# Substitutions in a minibinder against a Cyclobacteriaceae acyltransferase

The target is an acyltransferase from Cyclobacteriaceae.

Target sequence: MKIGKDTNIQMGLRVYSPWNIVIGSNCSIGHDSLLDGRRGIRIGDNVDLAGHIKIMTLGHDLDDPEYPTVGASVVIQDNASLFLGVSVLPGRTIAEGTAVALDSVITKDTEPWSIYAGNPAKKIRNRRIDHLSYHRNYKRYFH

Starting binder sequence: MSDEDLSEYPATTQVVLRVLDLADSLLASGELTDRSNSAAARVIEELEERGLSRRADASDDDVGGLSREEVERILREVAS

A model of the two together, with the target as the first chain:
Amino acid sequence: MKIGKDTNIQMGLRVYSPWNIVIGSNCSIGHDSLLDGRRGIRIGDNVDLAGHIKIMTLGHDLDDPEYPTVGASVVIQDNASLFLGVSVLPGRTIAEGTAVALDSVITKDTEPWSIYAGNPAKKIRNRRIDHLSYHRNYKRYFH
Amino acid sequence: MSDEDLSEYPATTQVVLRVLDLADSLLASGELTDRSNSAAARVIEELEERGLSRRADASDDDVGGLSREEVERILREVAS
């Protein structure tokens, strides 16, 4: 698993196919998360994944015969923030700056700098910002 | 942007939205650094540990049972 500078990963991470997973710089990956890399996971820079995150790249909805996502990569773009307990279904792109509320399930690609919530997650609104400066001091809190 | 009807979302979701909106507003005004996403997650974890996230229907002055000032203080502490 390739990991950029200053990325912090907490305890309990479960990883499938780590050779297919790339994580950028200045990310935080919370405790007890699952990264299923069997079809590829790409996480950009300055991404915040809280605890109990599930990123799935294999799955099939038996009740949806049209273009079921049997195996497809997940992309989480720069500055995205997924709060506690969020799940991402196979083949989804979490756009830059997306924030996803607790326990939501991402079933479709997101719009950038937007807030999503629910199961299935829906866009609630745009965020008030459309950029973040690139600097993290997370390590200093946990000496 | 149009007014949002948040009443259909769980209380925990409403609290997340209020905390994130406050963090984004402080970032836009220059009162926070560029760590507002991590700060918001920390506030939400704090509220959940206290069992307060179920009270999401309050005004801007009451976020999950914490005052707006308390939420802002936590946000600034994490961002510093």
């Amino acid at each position: 698993m390739k990991i950029g500078k200053d990325t912090n990963i907490q305890m309990g991470l479960r990883v499938y196919s780590p050779w297919n997973i790339v994580i950028g710089s200045n990310c935080s990956i919370g405790h007890d998360s699952l990264l299923d890399g069997r079809r590829g996971i790409r996480i950009g820079d300055n991404v915040d994944l809280a605890g109990h995150i599930k990123i799935m790249t294999l799955g099939h909805d038996l009740d949806d015969p049209e273009y079921p996502t049997v195996g497809a990569s997940v992309v989480i773009q720069d500055n995205a923030s997924l709060f506690l307990g969020v799940s991402v279904l196979p083949g989804r792109t979490i756009a830059e700056g997306t924030a996803v509320a607790l326990d939501s399930v991402i079933t479709k690609d997101t719009e950038p700098w937007s807030i999503y919530a629910g199961n299935p997650a829906k866009k609630i609104r745009n965020r008030r910002i459309d950029h973040l400066s690139y600097h993290r001091n997370y390590k200093r809190y946990f000496h | 942007m149009s007014d949002e009807d948040l009443s259909e979302y769980p209380a925990t979701t409403q609290v997340v939205l209020r905390v994130l909106d406050l963090a984004d507003s402080l970032l836009a005004s220059g009162e926070l650094t560029d760590r507002s996403n991590s700060a918001a997650a920390r506030v939400i974890e704090e509220l959940e540990e206290r069992g307060l996230s179920r009270r999401a229907d309050a005004s801007d002055d009451d976020v999950g049972g914490l005052s707006r000032e308390e939420v802002e203080r936590i946000l600034r502490e994490v961002a510093s």

All structures and binding changes described here are computational predictions, not experimental observations.

1. Introducing glutamate in place of the binder's Ser36 greatly lowers its predicted affinity. This helix 2 serine only brushes target Arg127 and Leu132. The candidate cannot be placed reliably on the target, so contacts cannot explain the loss. Serine stays.

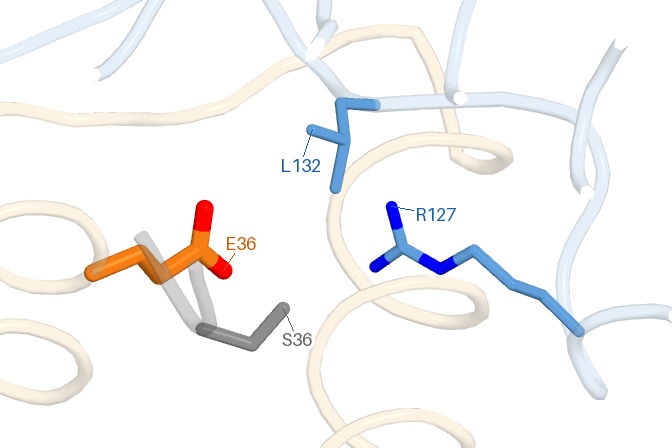
Glutamate (orange) in place of Ser36 (gray), overlaid on the earlier pose, with target Arg127 and Leu132 (blue). Here and below, any dashes link polar atoms that lie close in one sampled model; the text goes by what most predictions agree on, which may be fewer bonds.

2. Relative to the starting design, the candidate with alanine in place of Leu27 is predicted to bind better. In helix 1, leucine rests against target Ile129, whereas alanine just grazes target Leu132. A small side chain may fit more easily here, although the contacts show no clear gain. Alanine is carried forward.

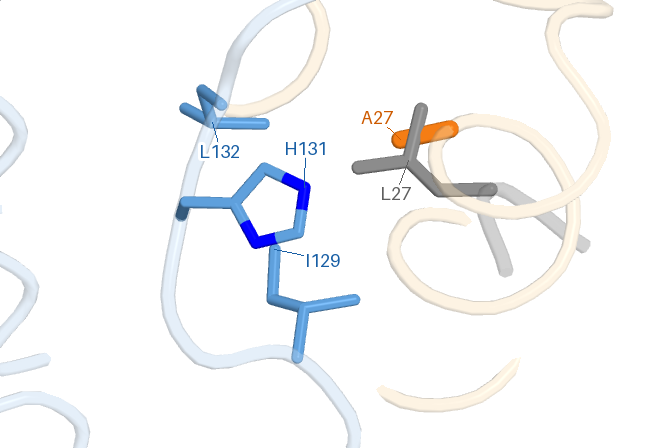
Alanine in place of Leu27, with target Ile129, His131 and Leu132.

3. With glutamine in place of Glu48 in helix 2, computed binding drops. Both side chains lie against target Leu84, but the binder shifts: its Asp34 loses a backbone hydrogen bond to target Asn46, and its Asn37 leaves target Ser81. These distant losses may explain the drop. Glutamate stays.

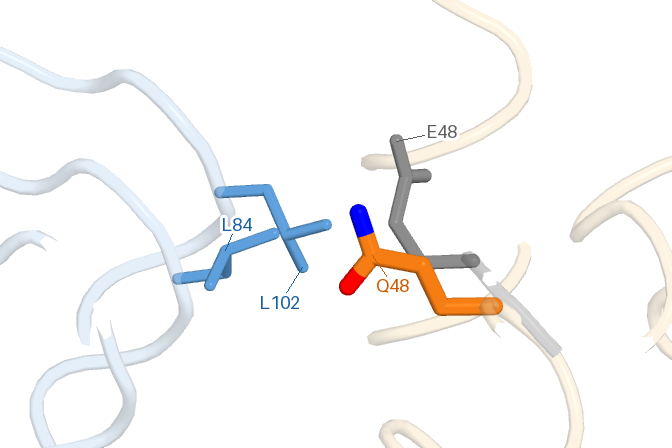
Glutamine in place of Glu48, with target Leu84 and Leu102.

4. The candidate carrying phenylalanine in place of Glu48 falls far short of the best design so far in modelled binding. Glutamate packs against target Leu84, while phenylalanine gives no dependable pose to interpret. With two uncharged replacements failing, the charge may matter, and glutamate is kept.

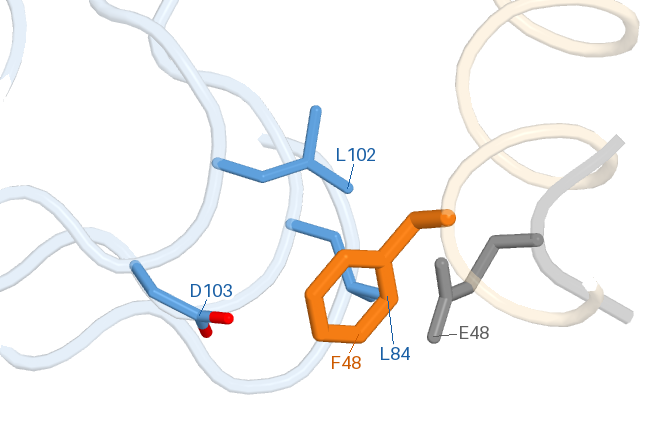
Phenylalanine in place of Glu48, overlaid on the earlier pose, with target Leu84, Leu102 and Asp103.

5. With glutamate in place of Thr13, predicted binding appears diminished. This helix 1 threonine lightly touches target Ala101, Ala117 and Ile124. A charge probably suits these nonpolar neighbors poorly, though the candidate's pose is too uncertain to tell. Threonine remains.

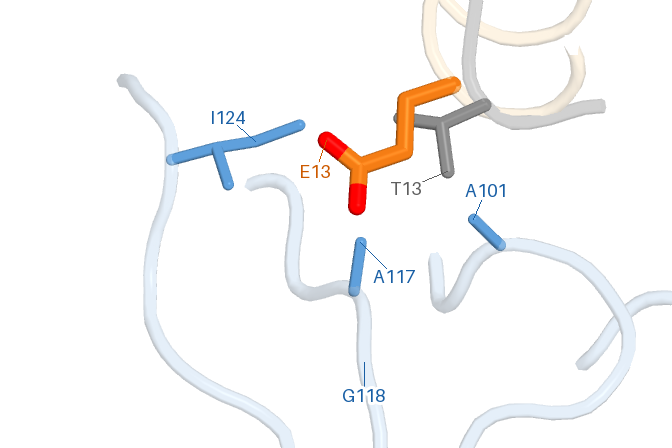
Glutamate in place of Thr13, with target Ala101, Ala117 and Ile124.

6. Introducing methionine in place of Leu20 and asparagine in place of Ser38 lowers the expected affinity. In helix 1, methionine keeps leucine's contact with target Ile115 and adds target Phe83 and Ala99. In helix 2, asparagine hydrogen-bonds to target Asp48 as serine does. The contacts do not explain the loss, neither substitution can be singled out, and both are dropped.

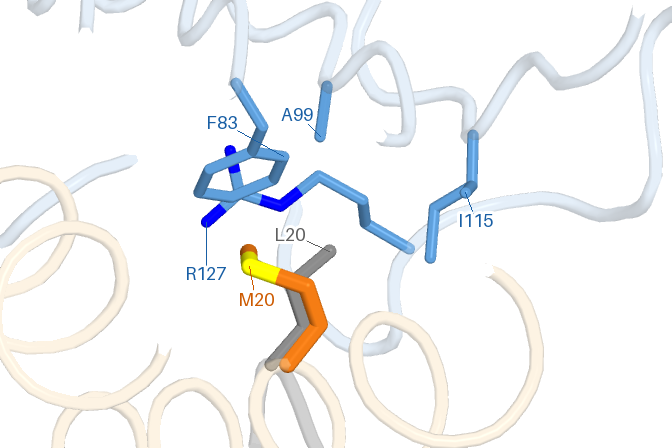
Methionine in place of Leu20, with target Phe83, Ala99 and Ile115.

7. Relative to the best design so far, the candidate with arginine in place of Ala27 is predicted to bind worse. Where alanine grazes target Leu132, arginine brings a positive charge near target Arg127, and the two probably repel. The binder shifts, gaining a salt bridge from its Glu4 to target Arg125 but losing hydrogen bonds to target Asn46 and Asp48. Alanine stays.

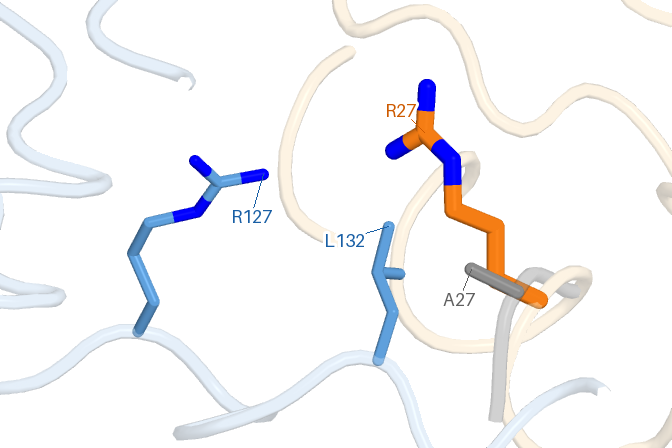
Arginine in place of Ala27, with target Arg127 and Leu132.

8. With phenylalanine in place of Val16 in helix 1, computed binding rises. Valine contacts target Phe83, Ala101 and Leu102; the ring keeps the first two and reaches target Ala99, Val100 and Ile115. It probably fills this hydrophobic patch more completely, although binder Asn37 also changes hydrogen-bond partners. Phenylalanine is carried forward.

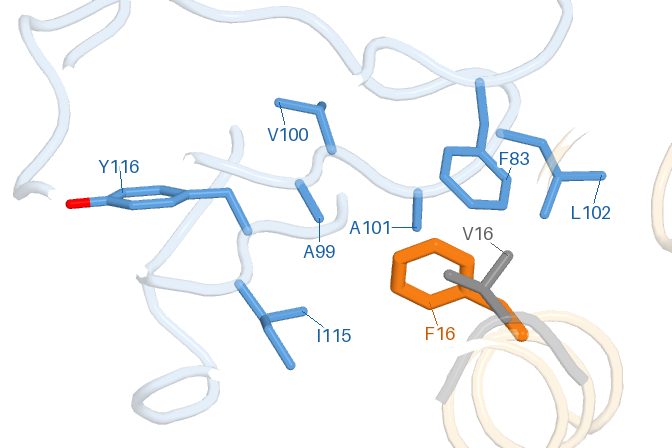
Phenylalanine in place of Val16, with target Phe83, Ala99, Val100, Ala101, Leu102 and Ile115.

9. The candidate carrying arginine in place of Ser38 and isoleucine in place of Ala41, both in helix 2, outperforms the best design so far in modelled binding. Serine only hydrogen-bonds to target Asp48. Arginine holds that acid through a salt bridge and a backbone hydrogen bond, lies against target Ser28 and bonds to the backbone of target Asn26. Isoleucine extends alanine's packing from target Phe83 to target Asp48 and Ala50. Charge pairing, fuller packing or both may be responsible, and both substitutions are kept.

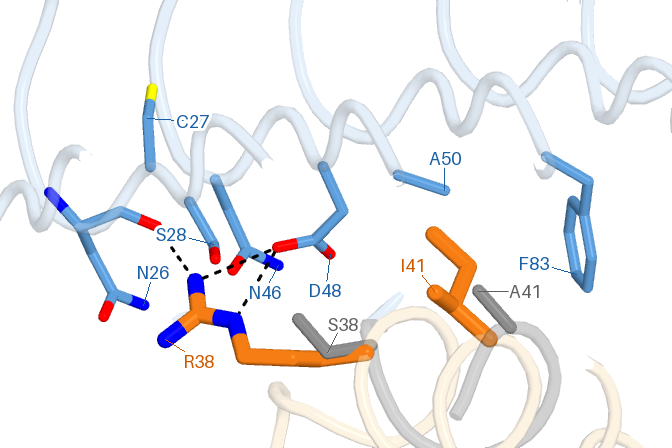
Arginine in place of Ser38 and isoleucine in place of Ala41, with target Asn26, Ser28, Asp48, Ala50 and Phe83.

10. With glutamate in place of Asp24 in helix 1, predicted binding appears greatly diminished. Either acid pairs with target Arg127 and packs against target Ile129, but other binder residues lose contacts with target Ala99, Arg128 and Asn46. The extra methylene group may disturb the surrounding fit. Aspartate remains.

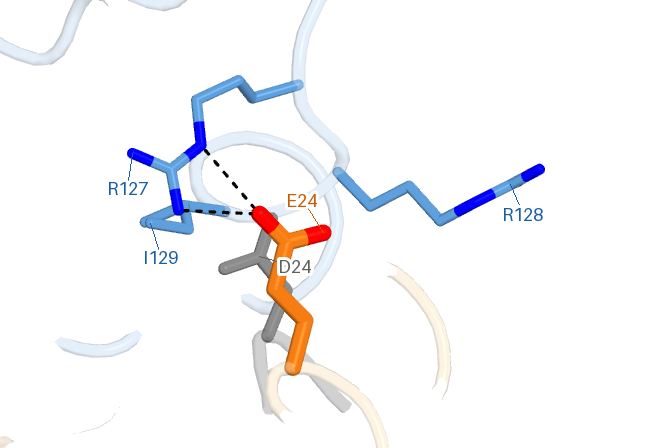
Glutamate in place of Asp24, with target Arg127, Arg128 and Ile129.

11. Introducing glutamate in place of Asp24 together with proline in place of Ser36 lowers the expected affinity. Glutamate keeps the salt bridge, and the same surrounding contacts disappear. Where serine skims target Leu132, proline meets target Tyr134 and Tyr138, while binder Arg35 gains a salt bridge to target Asp48. The loss is milder than with glutamate alone, so proline may partly compensate, but neither is kept.

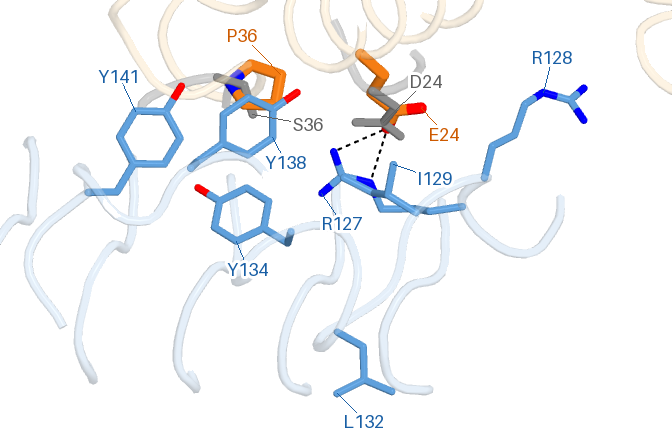
Glutamate in place of Asp24 and proline in place of Ser36, with target Arg127, Ile129, Tyr134 and Tyr138.

12. Relative to the best design so far, the candidate with aspartate in place of Thr12 is predicted to bind about equally well. This helix 1 position goes from brushing target Leu102 to packing against it, but now sets a negative charge near target Asp103. Repulsion may cancel this gain and new contacts elsewhere with target Ser133 and His135. Threonine stays.

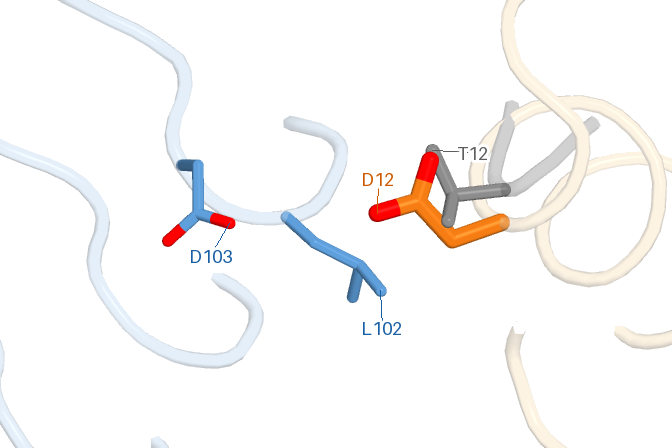
Aspartate in place of Thr12, with target Leu102 and Asp103.

13. With serine in place of Asn37 in helix 2, computed binding drops. Asparagine rests on target Ser81 and hydrogen-bonds to target Arg127 and the backbone of target Asn79. Serine bonds to target Asp48 and Ser81 instead, and the binder shifts. It is probably too short to bridge the original partners, and asparagine is retained.

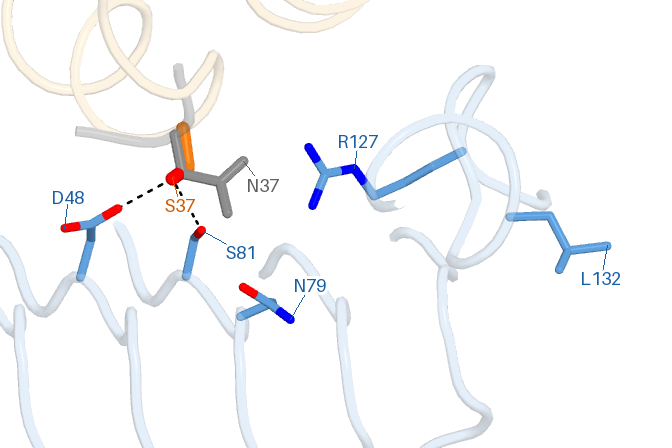
Serine in place of Asn37, with target Asp48, Asn79, Ser81 and Arg127.

14. The candidate carrying glutamine in place of Arg42 roughly matches the best design so far in modelled binding. Neither side chain at this helix 2 position makes lasting contact with the target, which probably explains the indifference. Arginine stays.

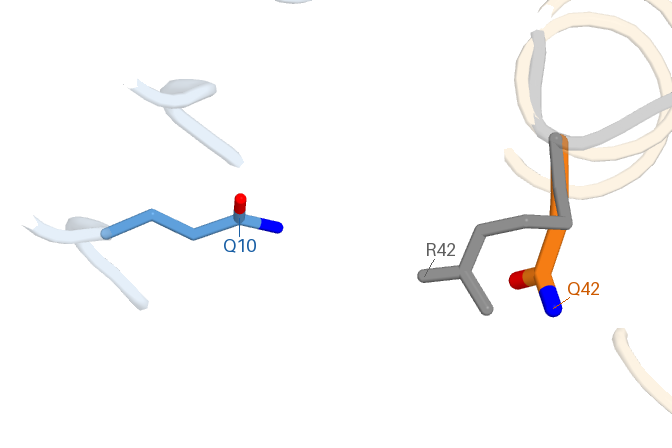
Glutamine in place of Arg42, with target Gln10.

15. With tyrosine in place of Phe16 and leucine in place of Glu48, predicted binding appears greatly diminished. Tyrosine keeps target Phe83, Val100 and Ala101 but loses Ala99, Leu102 and Ile115, all of which phenylalanine now reaches. Leucine scarcely meets target Leu84, whereas glutamate packs against it and target Leu102. A hydroxyl may be unwelcome in the hydrophobic patch, but the two effects cannot be separated. Both substitutions are dropped.

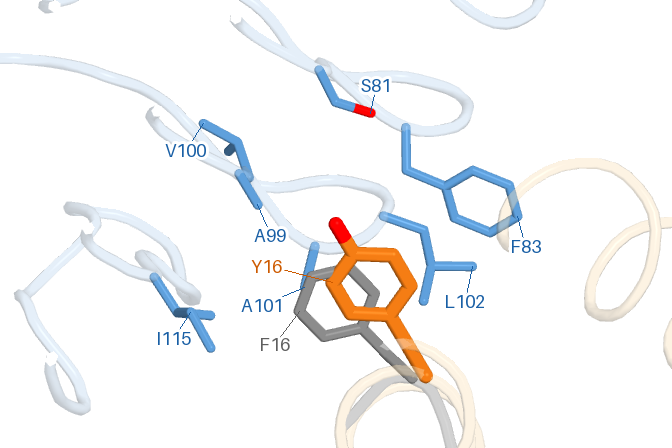
Tyrosine in place of Phe16, with target Phe83, Ala99, Val100, Ala101, Leu102 and Ile115.

16. Introducing isoleucine in place of Phe16 sharply lowers the expected affinity. Isoleucine contacts only target Phe83, Ala101 and Leu102, giving up Ala99, Val100 and Ile115, and binder Ala40 and Ile44 also lose packing. Hydrophobicity alone seems insufficient without the ring's reach and shape. Phenylalanine remains.

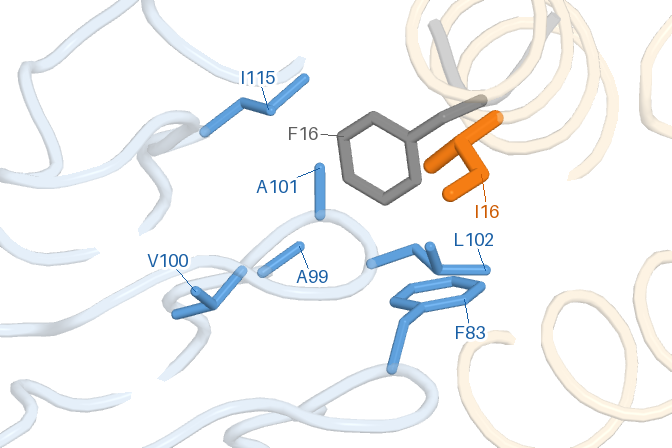
Isoleucine in place of Phe16, with target Phe83, Ala99, Val100, Ala101, Leu102 and Ile115.

17. Relative to the best design so far, the candidate with isoleucine in place of Thr13 is predicted to bind about the same. Threonine grazes target Ala117 and Ile124, and isoleucine adds only glancing contacts with target Ala101 and Leu102, while some packing is lost elsewhere. The position seems to tolerate a nonpolar side chain without rewarding it. Threonine stays.

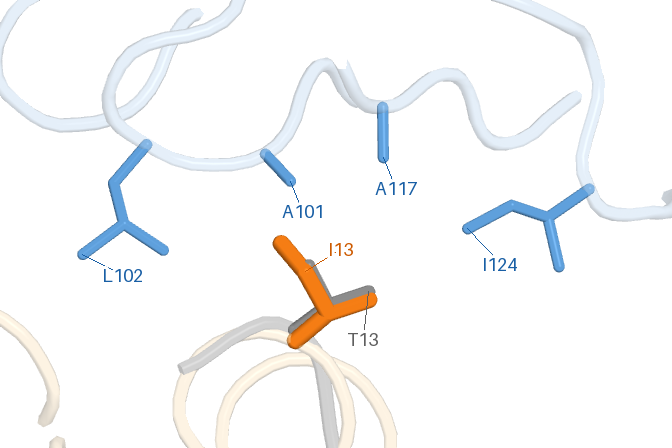
Isoleucine in place of Thr13, with target Ala101, Leu102, Ala117 and Ile124.

The best design overall is candidate 9, which is predicted to bind far better than the start, with a confidently modelled interface. It carries phenylalanine in place of Val16, alanine in place of Leu27, arginine in place of Ser38 and isoleucine in place of Ala41.

Final binder sequence: MSDEDLSEYPATTQVFLRVLDLADSLAASGELTDRSNRAAIRVIEELEERGLSRRADASDDDVGGLSREEVERILREVAS

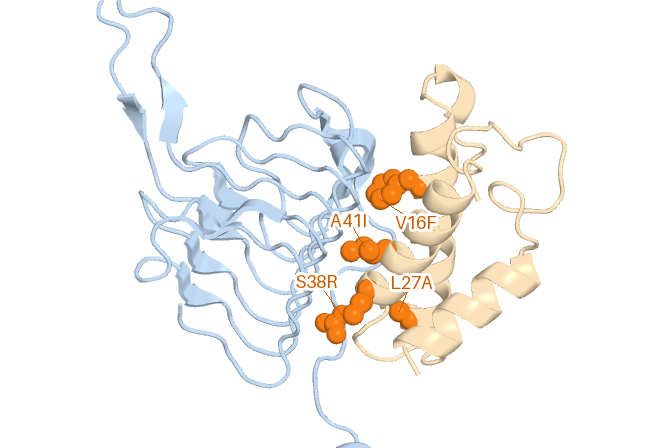
The final complex, with the target pale blue, the binder pale orange and the substituted side chains as orange spheres.

The predictions favor a binder that covers the target's hydrophobic surface around Phe83, Ala99 to Leu102 and Ile115. Phenylalanine at binder position 16 does this best among the residues tried, supported by binder Leu17, Leu20, Ala40, Ile41 and Ile44.

Around this core, they favor polar side chains of matching charge and length. Binder Asp21 pairs with target Arg125 and Arg128, binder Asp24 pairs with target Arg127, and binder Asn37 bridges target Asn79 and Arg127. Binder Arg38 pairs with target Asp48, although its benefit is seen only together with binder Ile41. Binder position 27 does best small, and position 48 as glutamate.

On the binder, the predictions disfavor isoleucine at 16, glutamate at 13, 24 or 36, arginine at 27 and serine at 37. Aspartate at 12, isoleucine at 13 and glutamine at 42 make little predicted difference.